The target is a bacterial type II toxin-antitoxin system RelE/ParE family toxin.

Target sequence: MTYSVSIKQSAAKAIDKLPREDRLRIITAIDQLKINPIAGSVLKGEFSGLRRIRIGSYRVVYEVQEQKLVVLVVRIGHRREVYR

Starting nanobody, numbered sequentially along its chain: QVQLQESGGGLVQPGGSLRLSCAASGFTPSYYRGRWYRQAPGEEREFVAFINWRDGSTNYADSVKGRFTISRDNGKNTLYLQMNSLKPEDTAVYFCVASKTFENKSWGQGTQVTVSS

Computed backbone of the complex, before any changes:
Amino acid sequence: MTYSVSIKQSAAKAIDKLPREDRLRIITAIDQLKINPIAGSVLKGEFSGLRRIRIGSYRVVYEVQEQKLVVLVVRIGHRREVYR
Amino acid sequence: QVQLQESGGGLVQPGGSLRLSCAASGFTPSYYRGRWYRQAPGEEREFVAFINWRDGSTNYADSVKGRFTISRDNGKNTLYLQMNSLKPEDTAVYFCVASKTFENKSWGQGTQVTVSS
């Protein structure tokens, strides 16, 4: 089965603020999660249950919703800011 | 929809143990994530433990690793927190949390744990 991707509105707004080249790389990486939703590393602590992928200095934080076959992107941002 | 009821809190001496229970209704265990949080007076809620209902994987706050164990019983829709080697710093109201998604958490009302000599 193939997952669909959903992007939380705040994460979509964060993408729009990025330079075009970074935005395109991030969108491409997110699309690959449809095929491999577990590609990202698991997060711990307060962010348990979420995963992240790294694109340069940026991070995409997402949740795999197995019962819905959805990858929900919850945060996108610079590594120093995305976990705040 | 999802209703959570914690139990098992109480007064215990340092070094003692307690087991908290959280009875859940309105969801299937295979599709939910379980968490425990705690809140001491005047402080913000603090993450304690996480379990994925589906595969049983767990994660813990550093302050409780090796002392606390989260577990589940799918037959009873119950989430547990076994707390060993309790310290005064563990004194707090403990909340059971269940969710299908990170953002849609359902919270219990809490159970008091007091660790005091």

Every structure and binding outcome here is a computed prediction, with no affinity measurement behind it.

## Mutant 1

What verdict would you give Y to F at position 31 with E to R at position 103?

Prediction: Unfavourable; binding falls below the starting design, our working design. Binder Y31 in CDR1 has no stable contact, but E103 in CDR3 forms a salt bridge with target K8. Arginine might repel that lysine, though the mutant cannot be placed reliably and either change could be responsible.

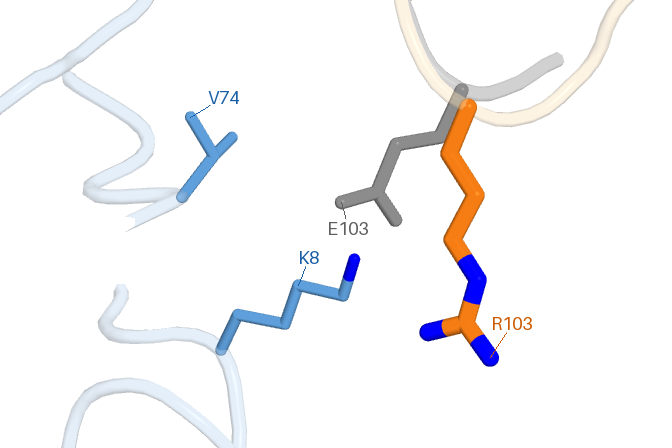
E to R at position 103 near target K8 and V74, with the old side chain gray, the new one orange and target residues blue. These views use one predicted model apiece and draw its polar contacts as dashes; some don't hold up in repeat predictions, and the text doesn't count them.

## Mutant 2

Is there any binding benefit from Y to F at position 31 alone?

Prediction: None; it is a liability. Removing the hydroxyl leaves the binding pose uncertain, which the contacts do not explain. Since this change hurts alone, the previous loss cannot simply be pinned on R103.

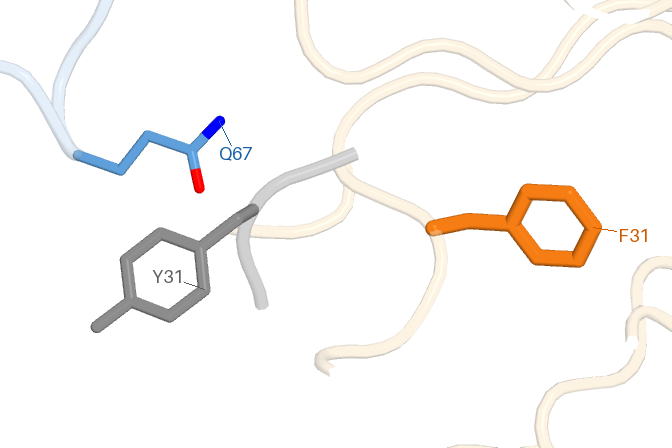
Y to F at position 31, laid onto the earlier pose, with target Q67.

## Mutant 3

How should F to M at position 50 with N to L at position 59 rank against the working design?

Prediction: Below it. In CDR2, binder F50 rests on target S48 and G49, while N59 lies against target K44 and hydrogen-bonds to S48. Methionine lacks the flat ring and leucine cannot make that bond. Either loss may matter, but the new contacts are uncertain.

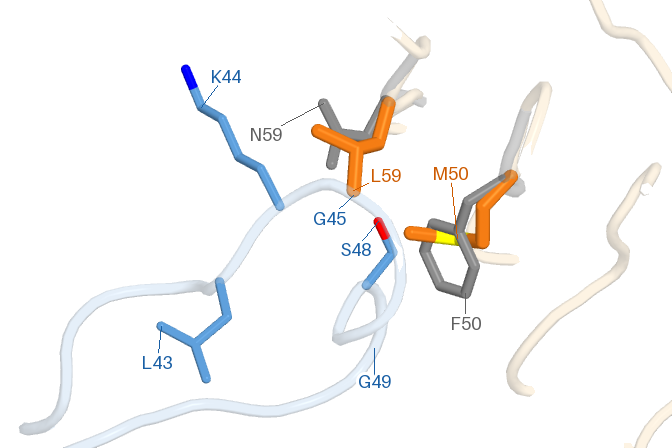
The changes to M50 and L59, laid onto the earlier pose, with target K44, S48 and G49.

## Mutant 4

Should N to S at position 52 bind worse than the working design?

Prediction: Yes, worse. Binder N52 in CDR2 has no regular partner on the target, and the serine mutant has no dependable pose. Contacts offer no explanation.

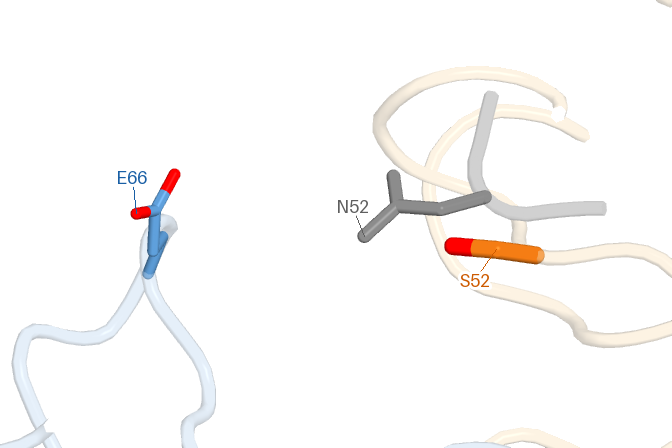
N to S at position 52, with target E66.

## Mutant 5

If we make F to K at position 50 and F to M at position 102, do we lose affinity?

Prediction: Yes, affinity falls. Binder F102 in CDR3 nestles against target F47 and L50, its backbone hydrogen-bonding to target E63. This mutant replaces both that ring and the one covering target S48 and G49 with flexible chains. Poorer packing is plausible, though the pose is unresolved.

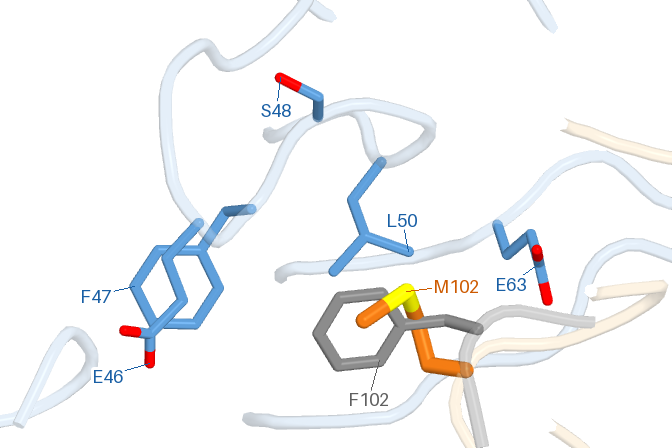
F to M at position 102, laid onto the earlier pose, with target F47, L50 and E63.

## Mutant 6

Which binds more strongly, the working design or a mutant with Y to S at position 32, F to Y at position 102 and K to R at position 105?

Prediction: Neither; they look equivalent. Binder Y102 keeps the contact with target L50 and the backbone bond to E63, but loses target F47. Binder R105 newly grazes target E46, binder R54 settles against target E66, and position 32 stays clear of the target. Small gains and losses may cancel, and the working design is unchanged.

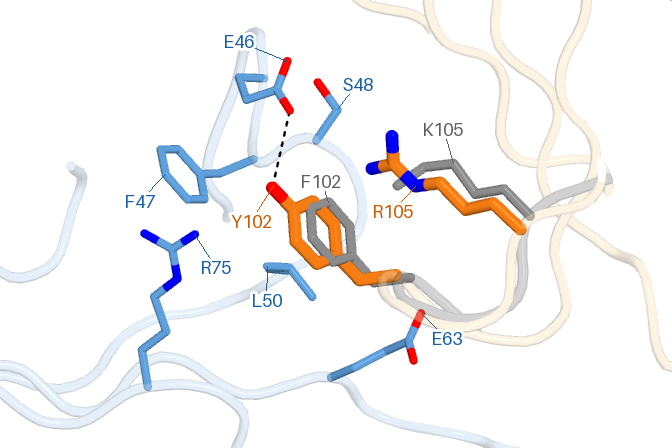
The changes to Y102 and R105, with target E46, F47, L50 and E63.

## Mutant 7

What is your verdict on R to T at position 35, R to W at position 54 and E to I at position 103?

Prediction: Unfavourable; binding goes down. Binder R35 hydrogen-bonds to the backbone of target S48, R54 brushes target E66, and E103 pairs with target K8. All three charges disappear, and no clear pose emerges to show which matters most.

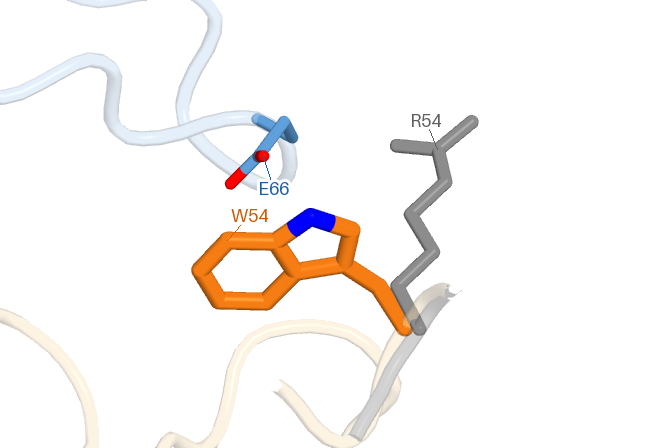
R to W at position 54, laid onto the earlier pose, with target E66.

## Mutant 8

Does E to D at position 103 bring any binding benefit?

Prediction: No benefit, no harm. Aspartate is shorter but keeps the negative charge facing target K8, which may be enough. The pose is too uncertain to confirm a salt bridge, and E103 stays.

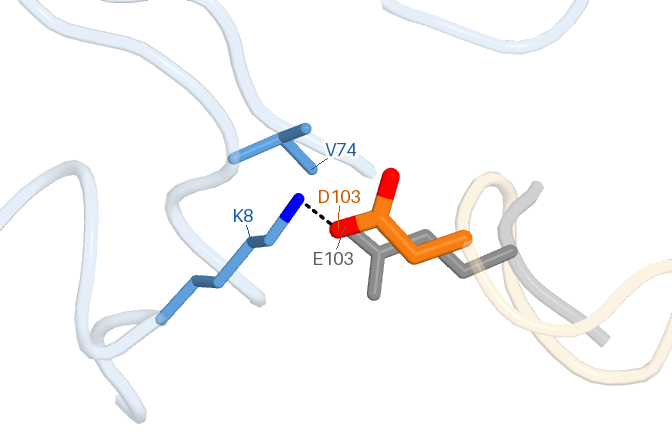
E to D at position 103, with target K8 and V74.

## Mutant 9

Where should Y to H at position 31 rank against the working design?

Prediction: Level with it. Histidine leans on target Q67, where tyrosine made no lasting contact. An added contact need not improve a design, and the change is not kept.

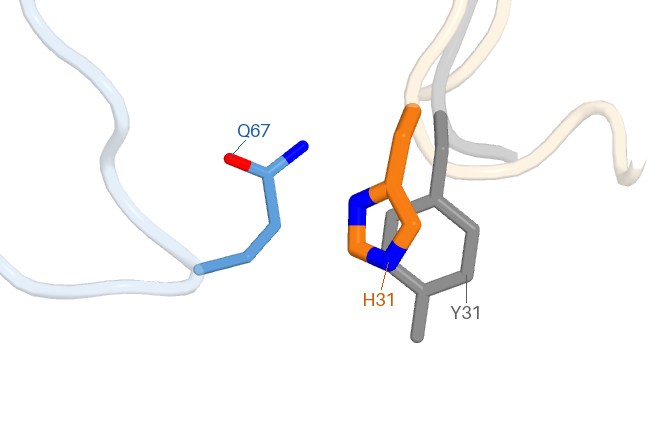
Y to H at position 31 with target Q67, the old binder laid onto the new pose.

## Mutant 10

As we choose which designs to keep, should Y to R at position 31 bind worse than the working design?

Prediction: Yes, it should. A long, charged side chain replaces the ring, and the binder's placement becomes doubtful. No identifiable lost contact accounts for this.

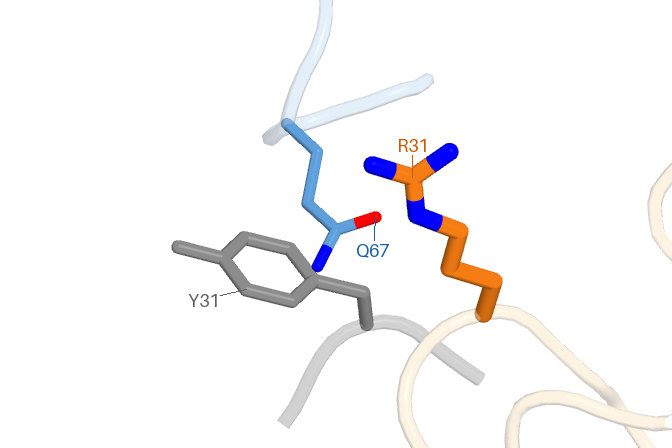
Y to R at position 31, with target Q67.

## Mutant 11

Do we lose affinity with Y to H at position 31 and R to Q at position 35?

Prediction: Yes, it drops. H31 alone is neutral, which points to the change at binder position 35. Shorter, uncharged glutamine may fail to replace arginine's bond to the target S48 backbone, though no trustworthy pose confirms this.

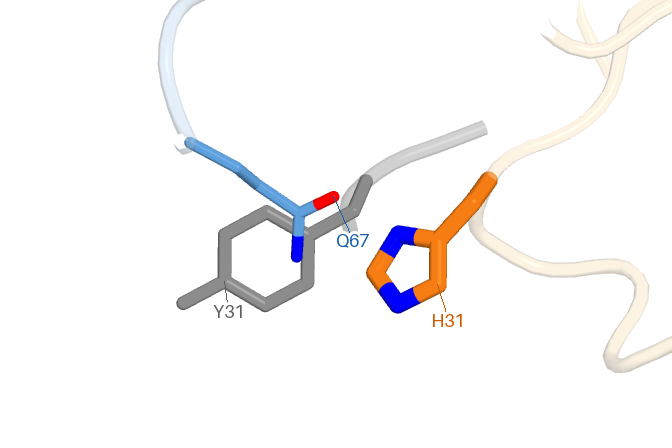
Y to H at position 31, with target Q67.

## Mutant 12

Rank R to K at position 54 with F to L at position 102 against the working design: which binds more strongly?

Prediction: The working design. Lysine preserves the binder's charge near target E66, while leucine gives up the aromatic face against target F47 and L50. The ring is a plausible suspect, but neither change is isolated and the pose is unclear.

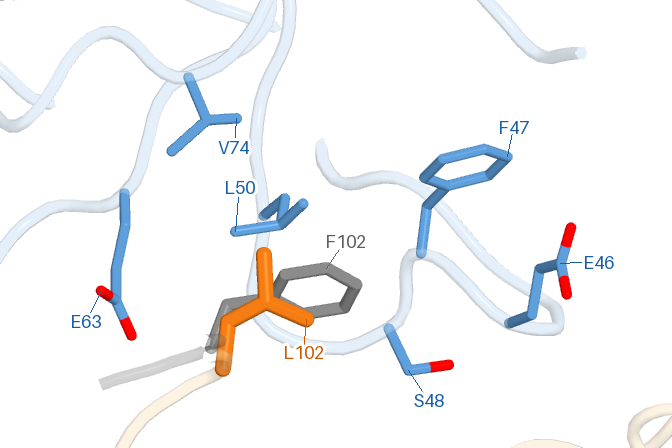
F to L at position 102, with target F47, L50 and E63.

## Mutant 13

What verdict would you give F to T at position 50, K to L at position 100 and E to Y at position 103?

Prediction: Unfavourable; binding weakens. The binder loses its ring over target S48 and G49, a lysine skimming target E63, and its acidic partner for target K8. Any of these could contribute, and the new contacts cannot be established.

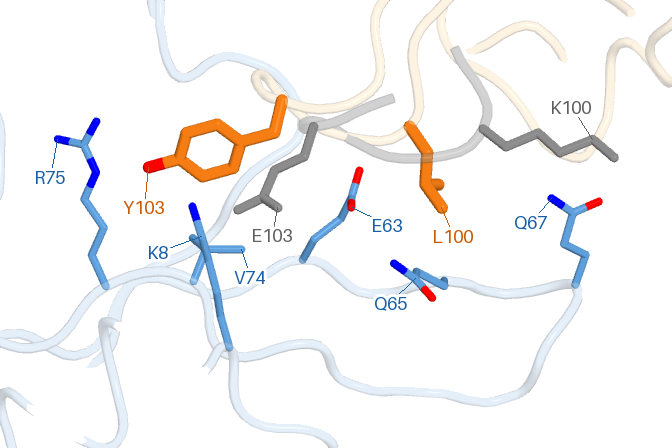
The changes to L100 and Y103, laid onto the earlier pose, with target K8 and E63.

## Mutant 14

Is there a binding benefit from F to Y at position 50?

Prediction: Yes, a benefit, and this becomes the working design. Tyrosine covers target S48 and G49 as phenylalanine does, while binder R33 loses its salt bridge with target E63. A ring with a polar tip may suit this small-residue loop, but no new hydrogen bond appears to explain the gain.

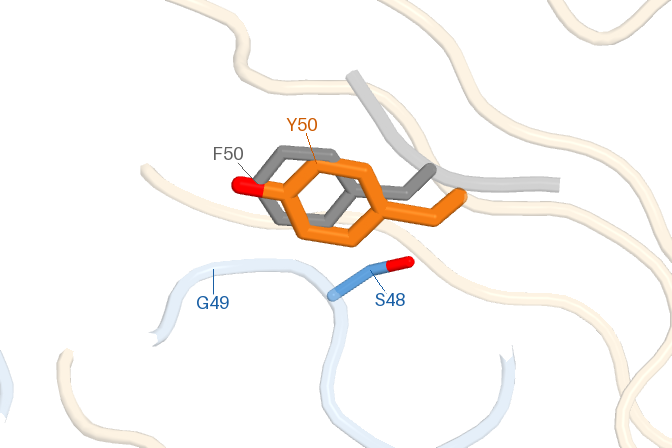
F to Y at position 50, with target S48 and G49.

## Mutant 15

How should P to E at position 29 with Y to F at position 50 rank against the working design?

Prediction: Below it, with an uncertain pose. The return to phenylalanine over target S48 and G49 undoes the previous gain. Binder P29 has no persistent contact, and the effect of replacing it cannot be separated out.

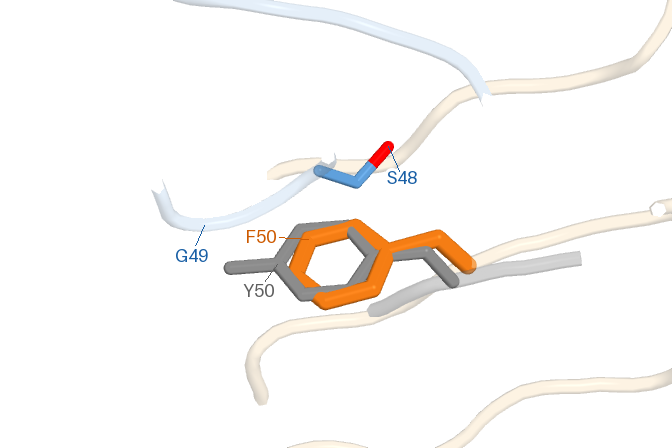
Y to F at position 50, with target S48 and G49.

## Mutant 16

Should R to Y at position 33, F to Y at position 102 and K to R at position 105 together bind worse than the working design?

Prediction: No, far better, and all three are carried forward. Binder Y102 retains the contacts with target F47 and L50 and the backbone bond to E63. It now also presses on target S48 and E63 and hydrogen-bonds to the backbone of E46, although its packing against E46 is lost.

Binder R105 forms a salt bridge with target E46, where lysine had no contact. Binder Y33 lightly touches target E63 and V64, where arginine brushed V64 and E66. Elsewhere, binder N59 gains a bond to the target G45 backbone, and binder F47 leaves target E46.

The richer polar network plausibly helps. Yet Y102 and R105 are neutral in mutant 6, alongside S32, R33 and F50, so context seems to matter and no single change earns the credit.

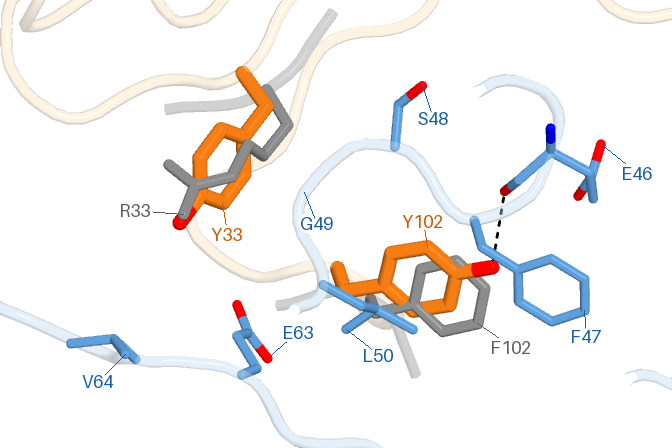
The changes to Y33 and Y102, with target E46, F47, L50, E63 and V64.

## Mutant 17

If we make Y to N at position 31 and Y to F at position 102, do we lose affinity?

Prediction: Yes, it falls sharply. In the working design, binder Y31 now rests against target Q67. Asparagine removes that ring, and F102 lacks the hydroxyl that presumably bonds to the target E46 backbone. Both could matter, and the mutant has no convincing pose.

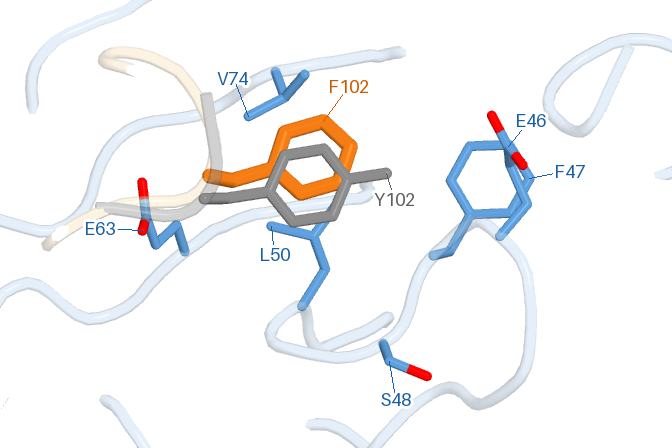
Y to F at position 102, with target E46, F47, L50 and E63.

## Mutant 18

Which binds more strongly, the working design or a mutant with Y to I at position 31 and Y to S at position 32?

Prediction: The mutant appears stronger, and both changes are kept. Binder I31 gives up the contact with target Q67, which S32 now just reaches, and binder Y33 comes to rest on target E63. Removing two bulky rings may let CDR1 seat Y33 better, though their contributions are not separated.

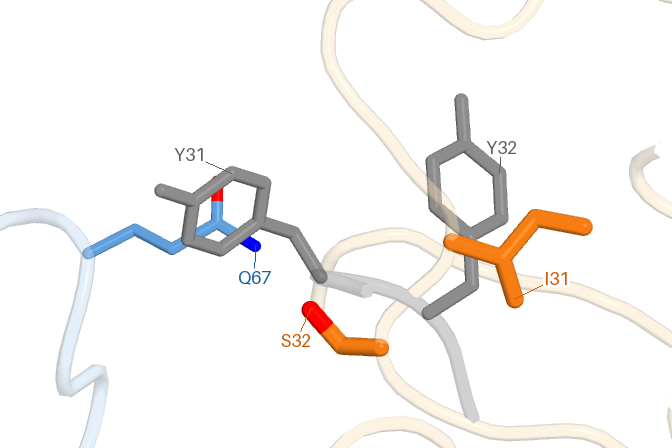
The changes to I31 and S32 with target Q67, the old binder laid onto the new pose.

## What the predictions favor

Mutant 18 is the best design overall, carrying I31, S32, Y33, Y50, Y102 and R105. It is predicted to bind far better than the start, with moderate confidence in its interface.

Final sequence: QVQLQESGGGLVQPGGSLRLSCAASGFTPSISYGRWYRQAPGEEREFVAYINWRDGSTNYADSVKGRFTISRDNGKNTLYLQMNSLKPEDTAVYFCVASKTYENRSWGQGTQVTVSS

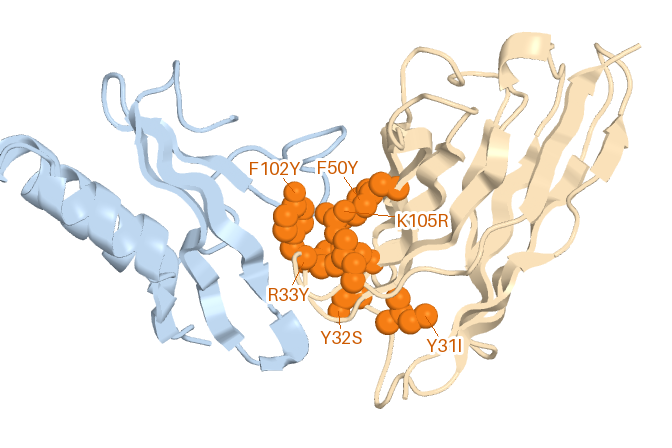
The final complex, with the target pale blue, the binder pale orange and side chains that differ from the start as orange spheres.

The predictions favor aromatic rings with hydrogen-bonding tips around the target's K44 to L50 loop and neighbouring E63. Binder Y50 covers target S48 and G49, Y102 lies against target F47 and L50 while bonding to the E46 backbone, and Y33 contacts target G49 and bonds to E63. In the binder's framework, F47 meets target G45 and Y37 bonds to target E46.

Polar partners complete the modelled interface: binder R35 for the target S48 backbone, N59 for target G45 and S48, R54 for target E66, and an acid at position 103 for target K8. The salt bridge from binder R105 is not among the final contacts, so its role is less certain.

The predictions argue against non-aromatic residues at binder positions 50 and 102, and against giving up R35, N59 or the negative charge at 103, although that evidence comes from combined changes. They also discourage treating residues without contacts as free to vary, since single changes at positions 31 and 52 can weaken predicted binding.